Client: The target is an HTH HARE-type domain-containing protein from Rhodothermales: MTRYTSLTDRAVRAAAVLDAERTGTTTTLDVKRELRDRGYWATQGDVSRRLARIASGEGWPWWGMGRFRLYGVPARGQRGPAVASRAALVN

The starting nanobody, numbered sequentially, is: EVQLVESGGGLVQAGESLRLSCAASGSISSFYIIGWYRQPPGKQREGVAAILLNDNTYYAESVKGRFAISKANAKNTVYLQMNSLRPEDTAVYYCKVSQGGKYYWGQGTQVTVSS

The predicted pose of the binder on its target:
């Protein structure tokens, strides 16, 4: 019997941030690989949907390259740039 | 607010080359992903090429080996070198960036490739 941890948005976000630590970027495929290496049950569809939701809510830029997306991920210590950016945009 | 101005489009024959430029009103060194989409006649916009903060590049399969994206941070400009152009490359080419939780698009530049 193989034990896997159920996927959560929190886990997907953490994997994306970790993978993007050196370059500032990640991909749908790299996040899926990171999650599977950590023992999560990660399908590409579920990872894709969760990443899209996180990126939309936090203002991560993305590019569609057919079968996967590229994401820009803010540097460590920069939280909720979409919220902060929204306030700045209103002014 | 970011303004983007594309240039370099035109009418060329198949097999010829064009270089597109995208001049930005802000510093391009702050954008995680900047690049090009295109909209062929009667079709949806499609991603063509992107350059990342670390200068890594990504391309749509249909343009790999023929197109090259680059940037000049000192000039706040992104380039798309398009070689070996084909009639199916005919489209309006748009520069795109993300700033402050919004996406910004340029006005587009027409590229027409005749046989």
């Amino acid at each position: 019997m193989t034990r896997y941890t159920s996927l959560t948005d929190r886990a997907v976000r953490a994997a994306a941030v970790l993978d993007a630590e050196r370059t500032g970027t990640t991909t749908t495929l790299d996040v899926k690989r990171e999650l599977r290496d950590r023992g999560y049950w990660a399908t590409q569809g579920d990872v894709s949907r969760r990443l899209a939701r996180i990126a939309s809510g936090e203002g991560w830029p993305w590019w569609g390259m057919g079968r996967f997306r590229l994401y820009g991920v803010p540097a460590r210590g920069q939280r909720g740039p979409a919220v902060a950016s929204r306030a700045a945009l209103v002014n | 607010e970011v303004q983007l101005v594309e240039s370099g489009g035109g009418l060329v024959q198949a097999g010829e080359s064009l270089r597109l430029s995208c001049a930005a009103s802000g510093s391009i060194s702050s954008f995680y992903i900047i690049g090009w989409y295109r909209q062929p006649p009667g079709k949806q916009r499609e991603g063509v090429a992107a350059i990342l903060l670390n200068d890594n590049t990504y391309y749509a399969e249909s343009v790999k080996g023929r197109f090259a994206i680059s940037k000049a941070n000192a000039k706040n400009t992104v380039y798309l070198q398009m070689n070996s152009l084909r009639p199916e490359d005919t489209a309006v080419y748009y520069c795109k960036v993300s700033q402050g939780g919004k996406y910004y698009w340029g006005q587009g530049t027409q590229v027409t490739v005749s046989s």

Consultant: Every structure and outcome here is a computed prediction, with no lab measurement behind it.

Client: What does the first trial, Tyr32Arg/Gly35Leu in the binder's CDR1, do?

Consultant: It is predicted to bind more weakly. Neither the starting design nor this variant settles into a reliable position on the target, so contacts cannot explain why.

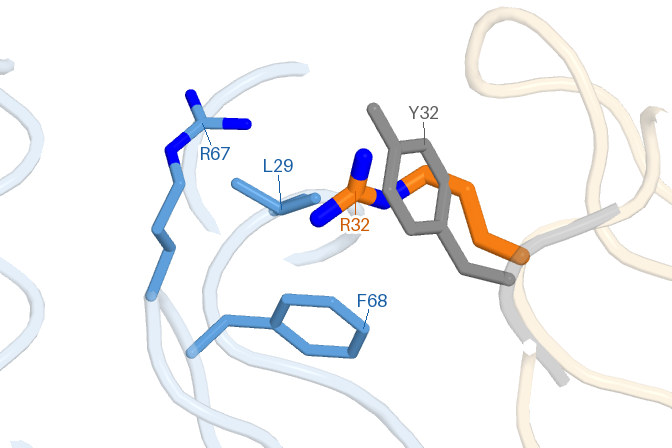
Tyr32Arg near target Leu29, Arg67 and Phe68, with the old side chain gray, the new one orange and target residues blue. Each close-up shows one of several predicted models, with close polar atoms joined by dashes; the text counts only contacts that most of the models share.

Client: What about Ile33Glu/Gly101Asp?

Consultant: The pair is predicted to be harmful. It adds negative charge to CDR1 and CDR3, but placement stays uncertain, and neither swap can be blamed individually.

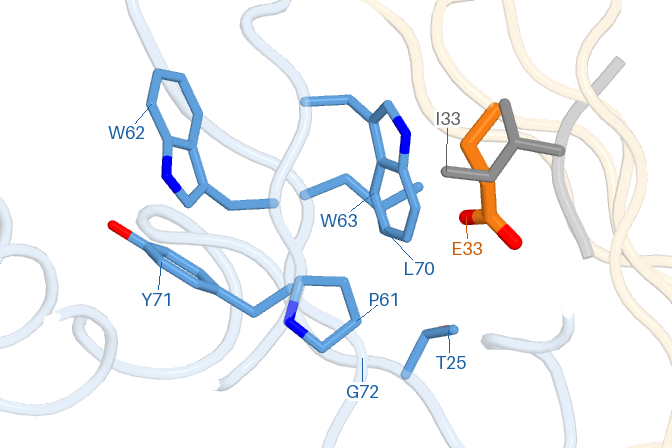
Ile33Glu with target Pro61, Trp62, Trp63 and Leu70.

Client: And Ile33Gln?

Consultant: Expect a weaker binder. A polar amide replaces a hydrophobic side chain, again with no dependable contacts to interpret.

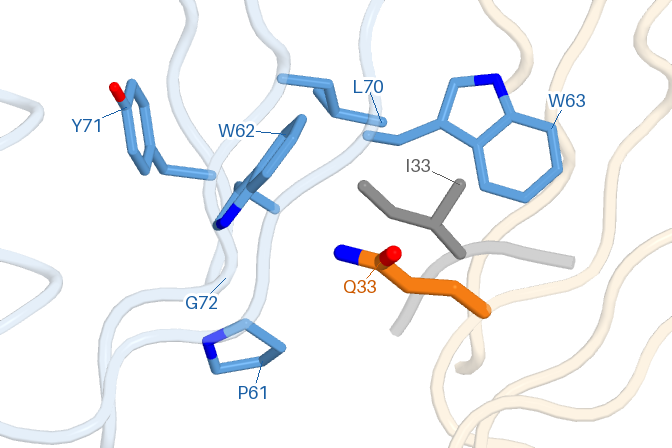
Ile33Gln beside target Trp62, Trp63 and Leu70.

Client: How does Ile33Trp/Ile34Val fare?

Consultant: It is predicted to bind worse. One side chain grows and its neighbor shrinks, but the binding geometry remains unresolved.

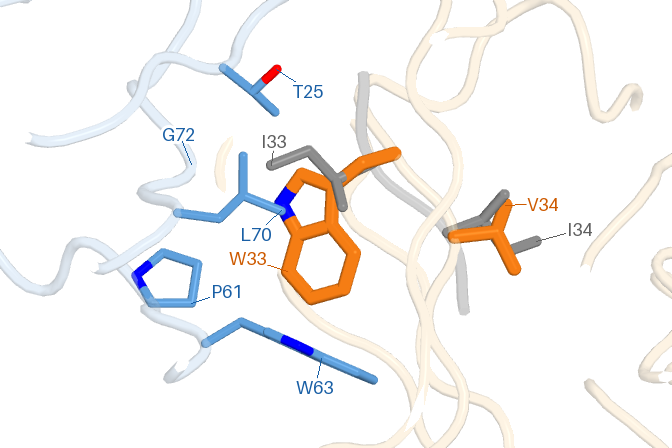
Ile33Trp/Ile34Val near target Pro61, Trp63 and Leu70.

Client: What happens with Tyr104Leu in CDR3?

Consultant: That swap is predicted to be harmless, with no real gain. Placement is unclear with either residue, so the starting design remains the parent sequence.

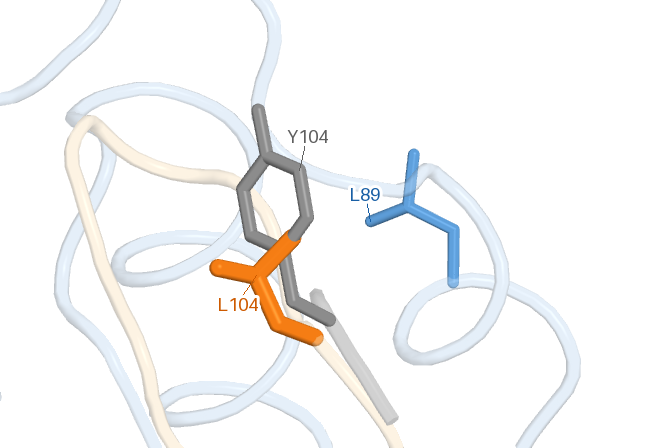
Tyr104Leu with target Leu89.

Client: And Gly100Ile, in the same loop?

Consultant: It is predicted to bind far more tightly. A defined complex emerges, with the binder's Ile100 against target Pro61, Pro74, Gln78 and Arg79. Glycine has no side chain, whereas isoleucine can cover proline rings and the nonpolar stretches of glutamine and arginine. It may also stiffen CDR3. This becomes the parent sequence.

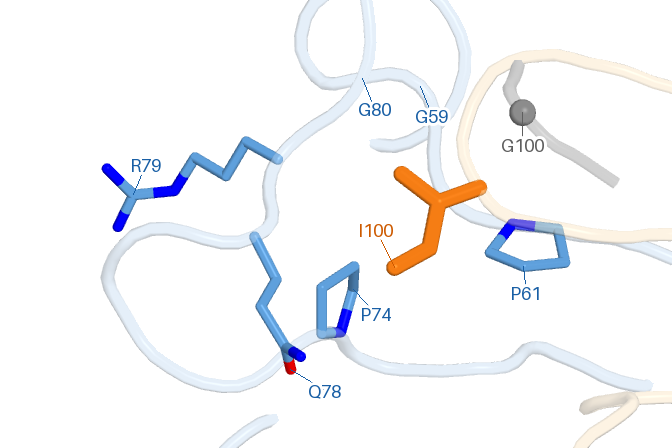
Gly100Ile among target Pro61, Pro74, Gln78 and Arg79.

Client: What does Ile33Leu do on that parent?

Consultant: This is expected to be a much weaker binder. The binder's Ile33 rests on target Trp62, Trp63, Leu70 and Tyr71, while leucine leaves no reliable arrangement. The two are equally large and similarly hydrophobic, so isoleucine's branch near the backbone probably matters for fit.

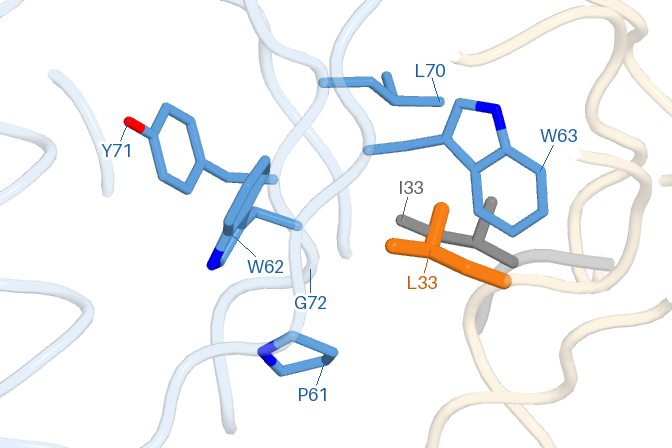
Ile33Leu beside target Trp62, Trp63, Leu70 and Tyr71.

Client: How about Lys96Arg/Tyr103Phe in CDR3?

Consultant: Together they are predicted to be helpful, and both enter the parent sequence. The binder's Lys96 touches target Trp63 and hydrogen-bonds to Asn91. Arg96 keeps the Trp63 contact but bonds to the backbone of Trp62 instead. At binder position 103, tyrosine bonds to target Ala87's backbone and touches Ala88, while phenylalanine lies against Trp62.

Both positions thus leave the target's tail and concentrate on its strand tryptophans. Arginine's flat, hydrogen-donating tip plausibly suits that spot, though the swaps share the credit.

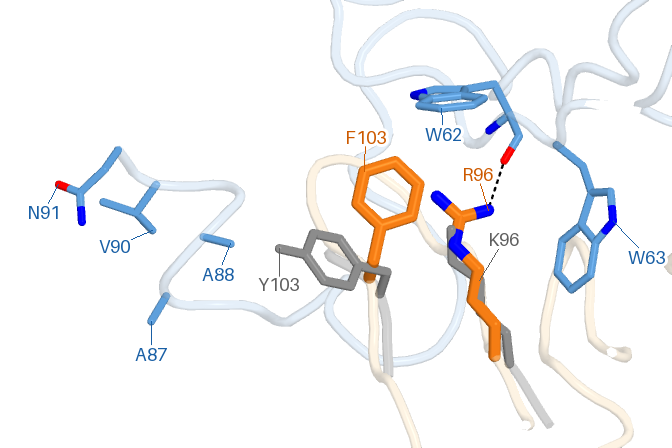
Lys96Arg/Tyr103Phe with target Trp62, Trp63, Ala87, Ala88 and Asn91.

Client: What comes of Ile33Leu/Tyr58His?

Consultant: Predicted binding is far worse. In the parent, binder Ile33 meets target Trp62, Trp63 and Leu70, and Tyr58 in CDR2 meets target Thr27, Phe68 and Leu70. The variant has no trustworthy placement. Histidine offers a smaller, more polar ring, but the earlier Ile33Leu result suggests leucine could account for the drop alone.

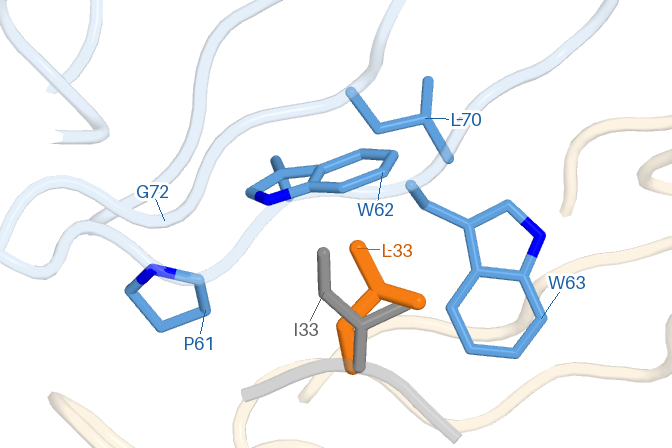
Ile33Leu near target Pro61, Trp62, Trp63 and Leu70.

Client: And Tyr32Gly?

Consultant: It is predicted to bind much more weakly. The binder's Tyr32 leans on target Pro61 and Gly72, whereas glycine makes no lasting contact. Binder Asn54 also loses target Thr23, and binder Tyr58 loses Thr27 and Phe68. The ring may therefore help seat CDR2 as well.

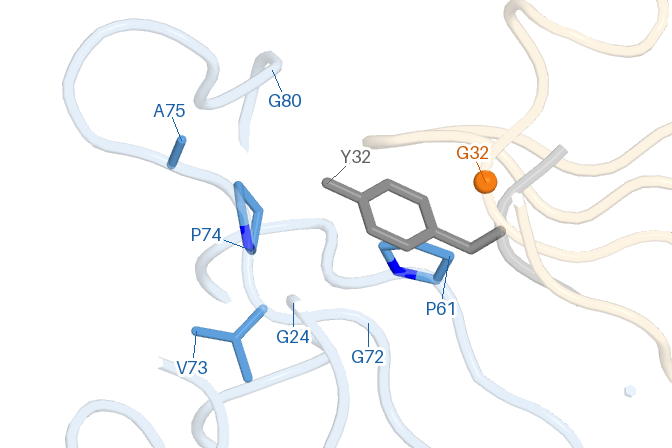
Tyr32Gly with target Pro61 and Gly72.

Client: What about Ile33Leu alone on the current parent?

Consultant: The swap is predicted to be very harmful. This time the contacts are readable: leucine keeps target Trp62 and Trp63 but trades Leu70 for Pro61, and binder Tyr58 loses target Phe68. That suggests isoleucine better bridges the two strands carrying Trp63 and Leu70.

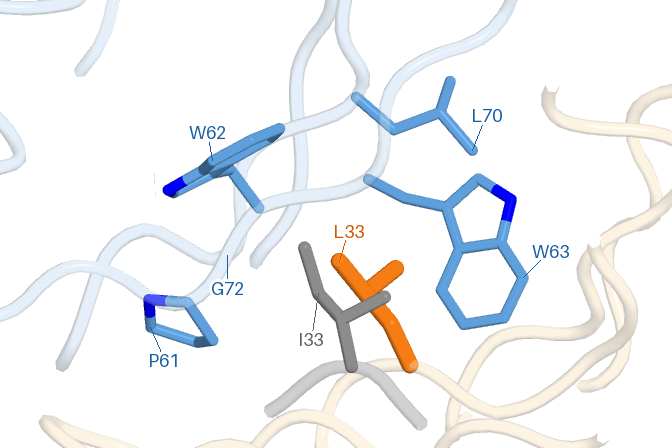
Ile33Leu among target Pro61, Trp62, Trp63 and Leu70.

Client: How does Gln99Val in CDR3 turn out?

Consultant: It is expected to be a weaker binder. Both residues only graze target Gly59 and Pro61, yet binder Asn54 and Tyr58 lose target Thr23 and Thr27, respectively. Valine might alter the loop and tilt the nanobody, but its own contacts don't explain the loss.

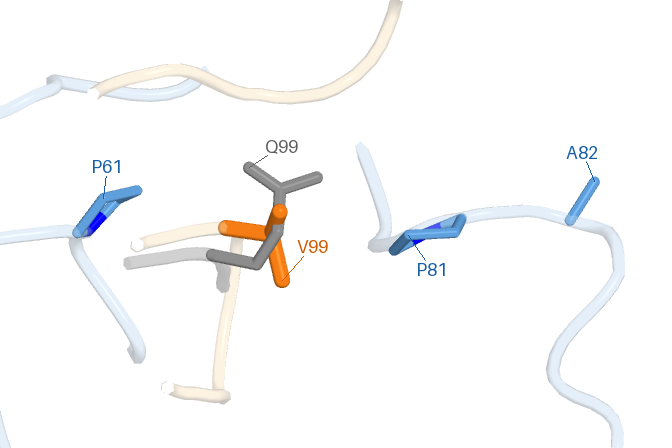
Gln99Val near target Pro61, Pro81 and Ala82.

Client: And Ser30Thr in CDR1?

Consultant: Predicted binding is essentially unchanged. Neither residue touches the target consistently, so the extra methyl group seemingly has little to affect. The parent keeps serine.

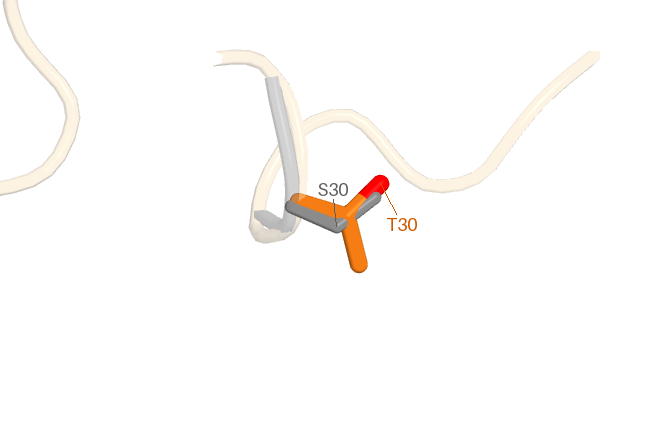
Ser30Thr, with no target residue close enough to draw.

Client: What does Ile33Leu/Asn54Ser do?

Consultant: It is predicted to bind far worse. The parent's Ile33 contacts with target Trp62, Trp63 and Leu70, and its Asn54 contact with Thr23, give way to an uncertain arrangement. Leucine alone is already costly, so this says little about serine.

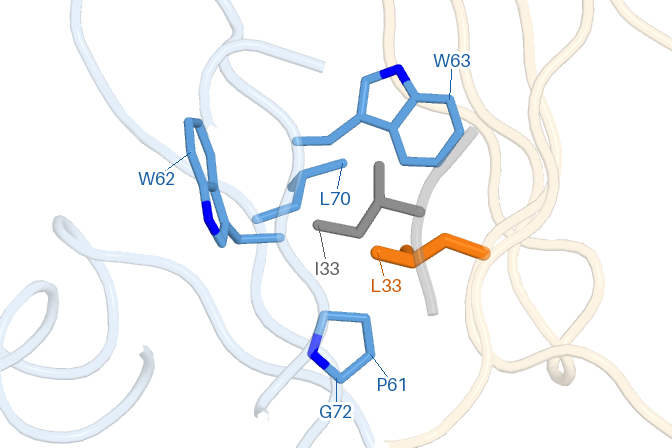
Ile33Leu beside target Trp62, Trp63 and Leu70.

Client: What about Tyr32Arg/Leu52Val?

Consultant: Expect a much weaker binder. Valine in CDR2 keeps leucine's contacts with target Thr25 and Leu70. Compared with tyrosine, binder Arg32 keeps target Gly72 but gives up Pro61, touching Gly24 and hydrogen-bonding to the backbones of Gly24 and Val73.

Binder Ile100 moves from target Pro61 to Val73, while binder Ile33 loses Trp62 and Ser98 loses its bond to that residue's backbone. The new hydrogen bonds apparently cannot offset a loosened central grip, though neither swap is isolated.

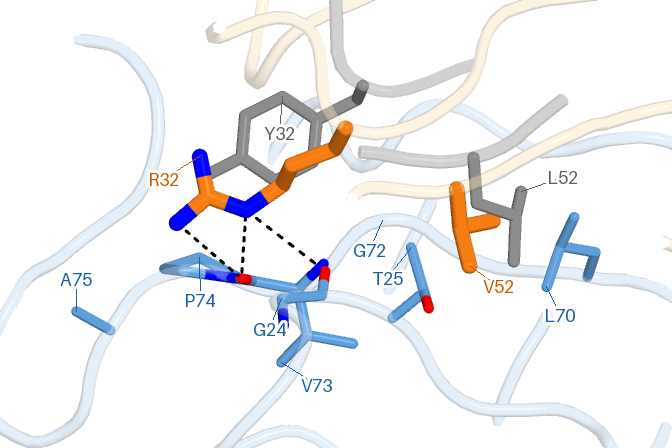
Tyr32Arg/Leu52Val with target Gly24, Thr25, Leu70, Gly72 and Val73.

Client: And Phe31Leu/Phe103Asn?

Consultant: This pair is predicted to bind more tightly, and both swaps are carried forward. In CDR1, Phe31 has no persistent target contact, but Leu31 nestles against target Pro61, Gly72, Val73 and Pro74. Binder Asn103 only brushes target Trp62, where phenylalanine makes fuller contact.

The nanobody shifts: its Ser30 hydrogen-bonds to target Gln78, its Ile100 reaches Gln78 too, and its Ser98 meets Trp63. Meanwhile binder Tyr32 leaves target Pro61 and Gly72, and binder Asn54 leaves Thr23. Leucine appears to take over tyrosine's nonpolar patch, but the gain belongs to the pair.

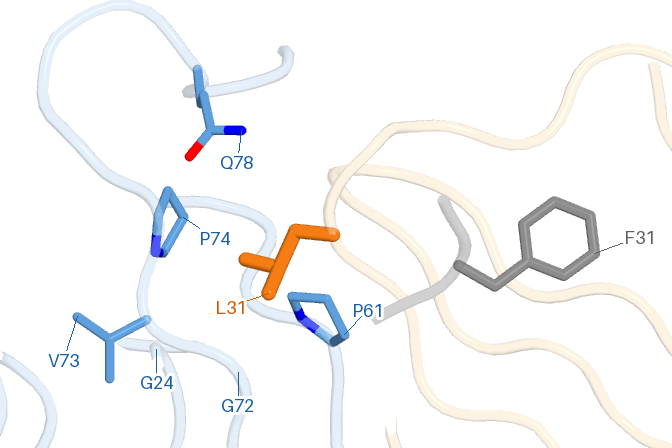
Phe31Leu among target Pro61, Gly72, Val73 and Pro74.

Client: How does Leu52Lys/Arg96Phe do?

Consultant: It is predicted to be very harmful. The parent's Leu52 touches target Thr25, and its Arg96 lies against Trp63 while bonding to Trp62's backbone. The variant has no dependable placement. Phenylalanine's side chain cannot donate that bond, and lysine puts charge at a formerly nonpolar contact, so either could contribute.

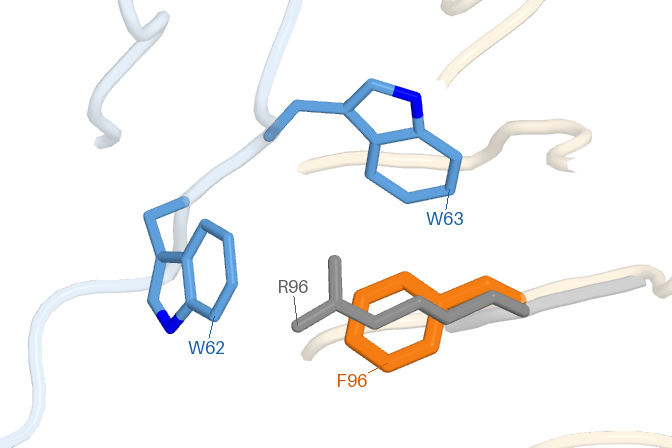
Arg96Phe near target Trp62 and Trp63.

Client: Which design is best overall?

Consultant: The one carrying Phe31Leu/Lys96Arg/Gly100Ile/Tyr103Asn relative to the start. It is predicted to bind far better than the starting design, with moderate confidence in the modelled interface.

Its sequence is: EVQLVESGGGLVQAGESLRLSCAASGSISSLYIIGWYRQPPGKQREGVAAILLNDNTYYAESVKGRFAISKANAKNTVYLQMNSLRPEDTAVYYCRVSQIGKNYWGQGTQVTVSS

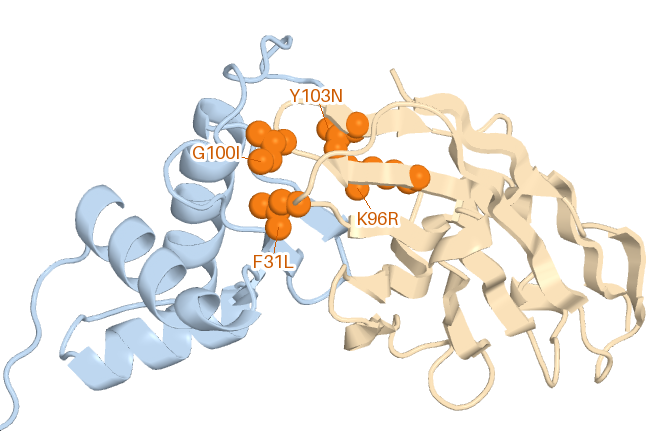
The final complex, with the target pale blue, the binder pale orange and side chains differing from the start as orange spheres.

Client: What does this target want from a binder?

Consultant: The predictions favor nonpolar coverage of target Pro61, Trp63, Leu70 and Pro74, supported by hydrogen bonds to exposed backbone. The clearest preferences are isoleucine at binder position 100, against the prolines and the Gln78 to Gly80 loop, and isoleucine at 33, spanning the tryptophans and Leu70. Leucine at 31 and arginine at 96 also fit, though each arrives with a second swap.

Binder Arg96 and Ser98 bond to target Trp62's backbone, binder Gly101 and framework Tyr37 to the backbones of Gly59 and Gly64, and binder Ser30 to Gln78. In CDR2, Ala50 meets target Trp63, Leu52 meets Thr25, and the Tyr58 ring covers Phe68 and Leu70.

The predictions argue against replacing binder Ile33, even with leucine, and against glycine at 32 or valine at 99, although those two are tried only before the nanobody shifts. They also disfavor combinations that sacrifice the hold on target Pro61 and Trp62, even when new hydrogen bonds form elsewhere.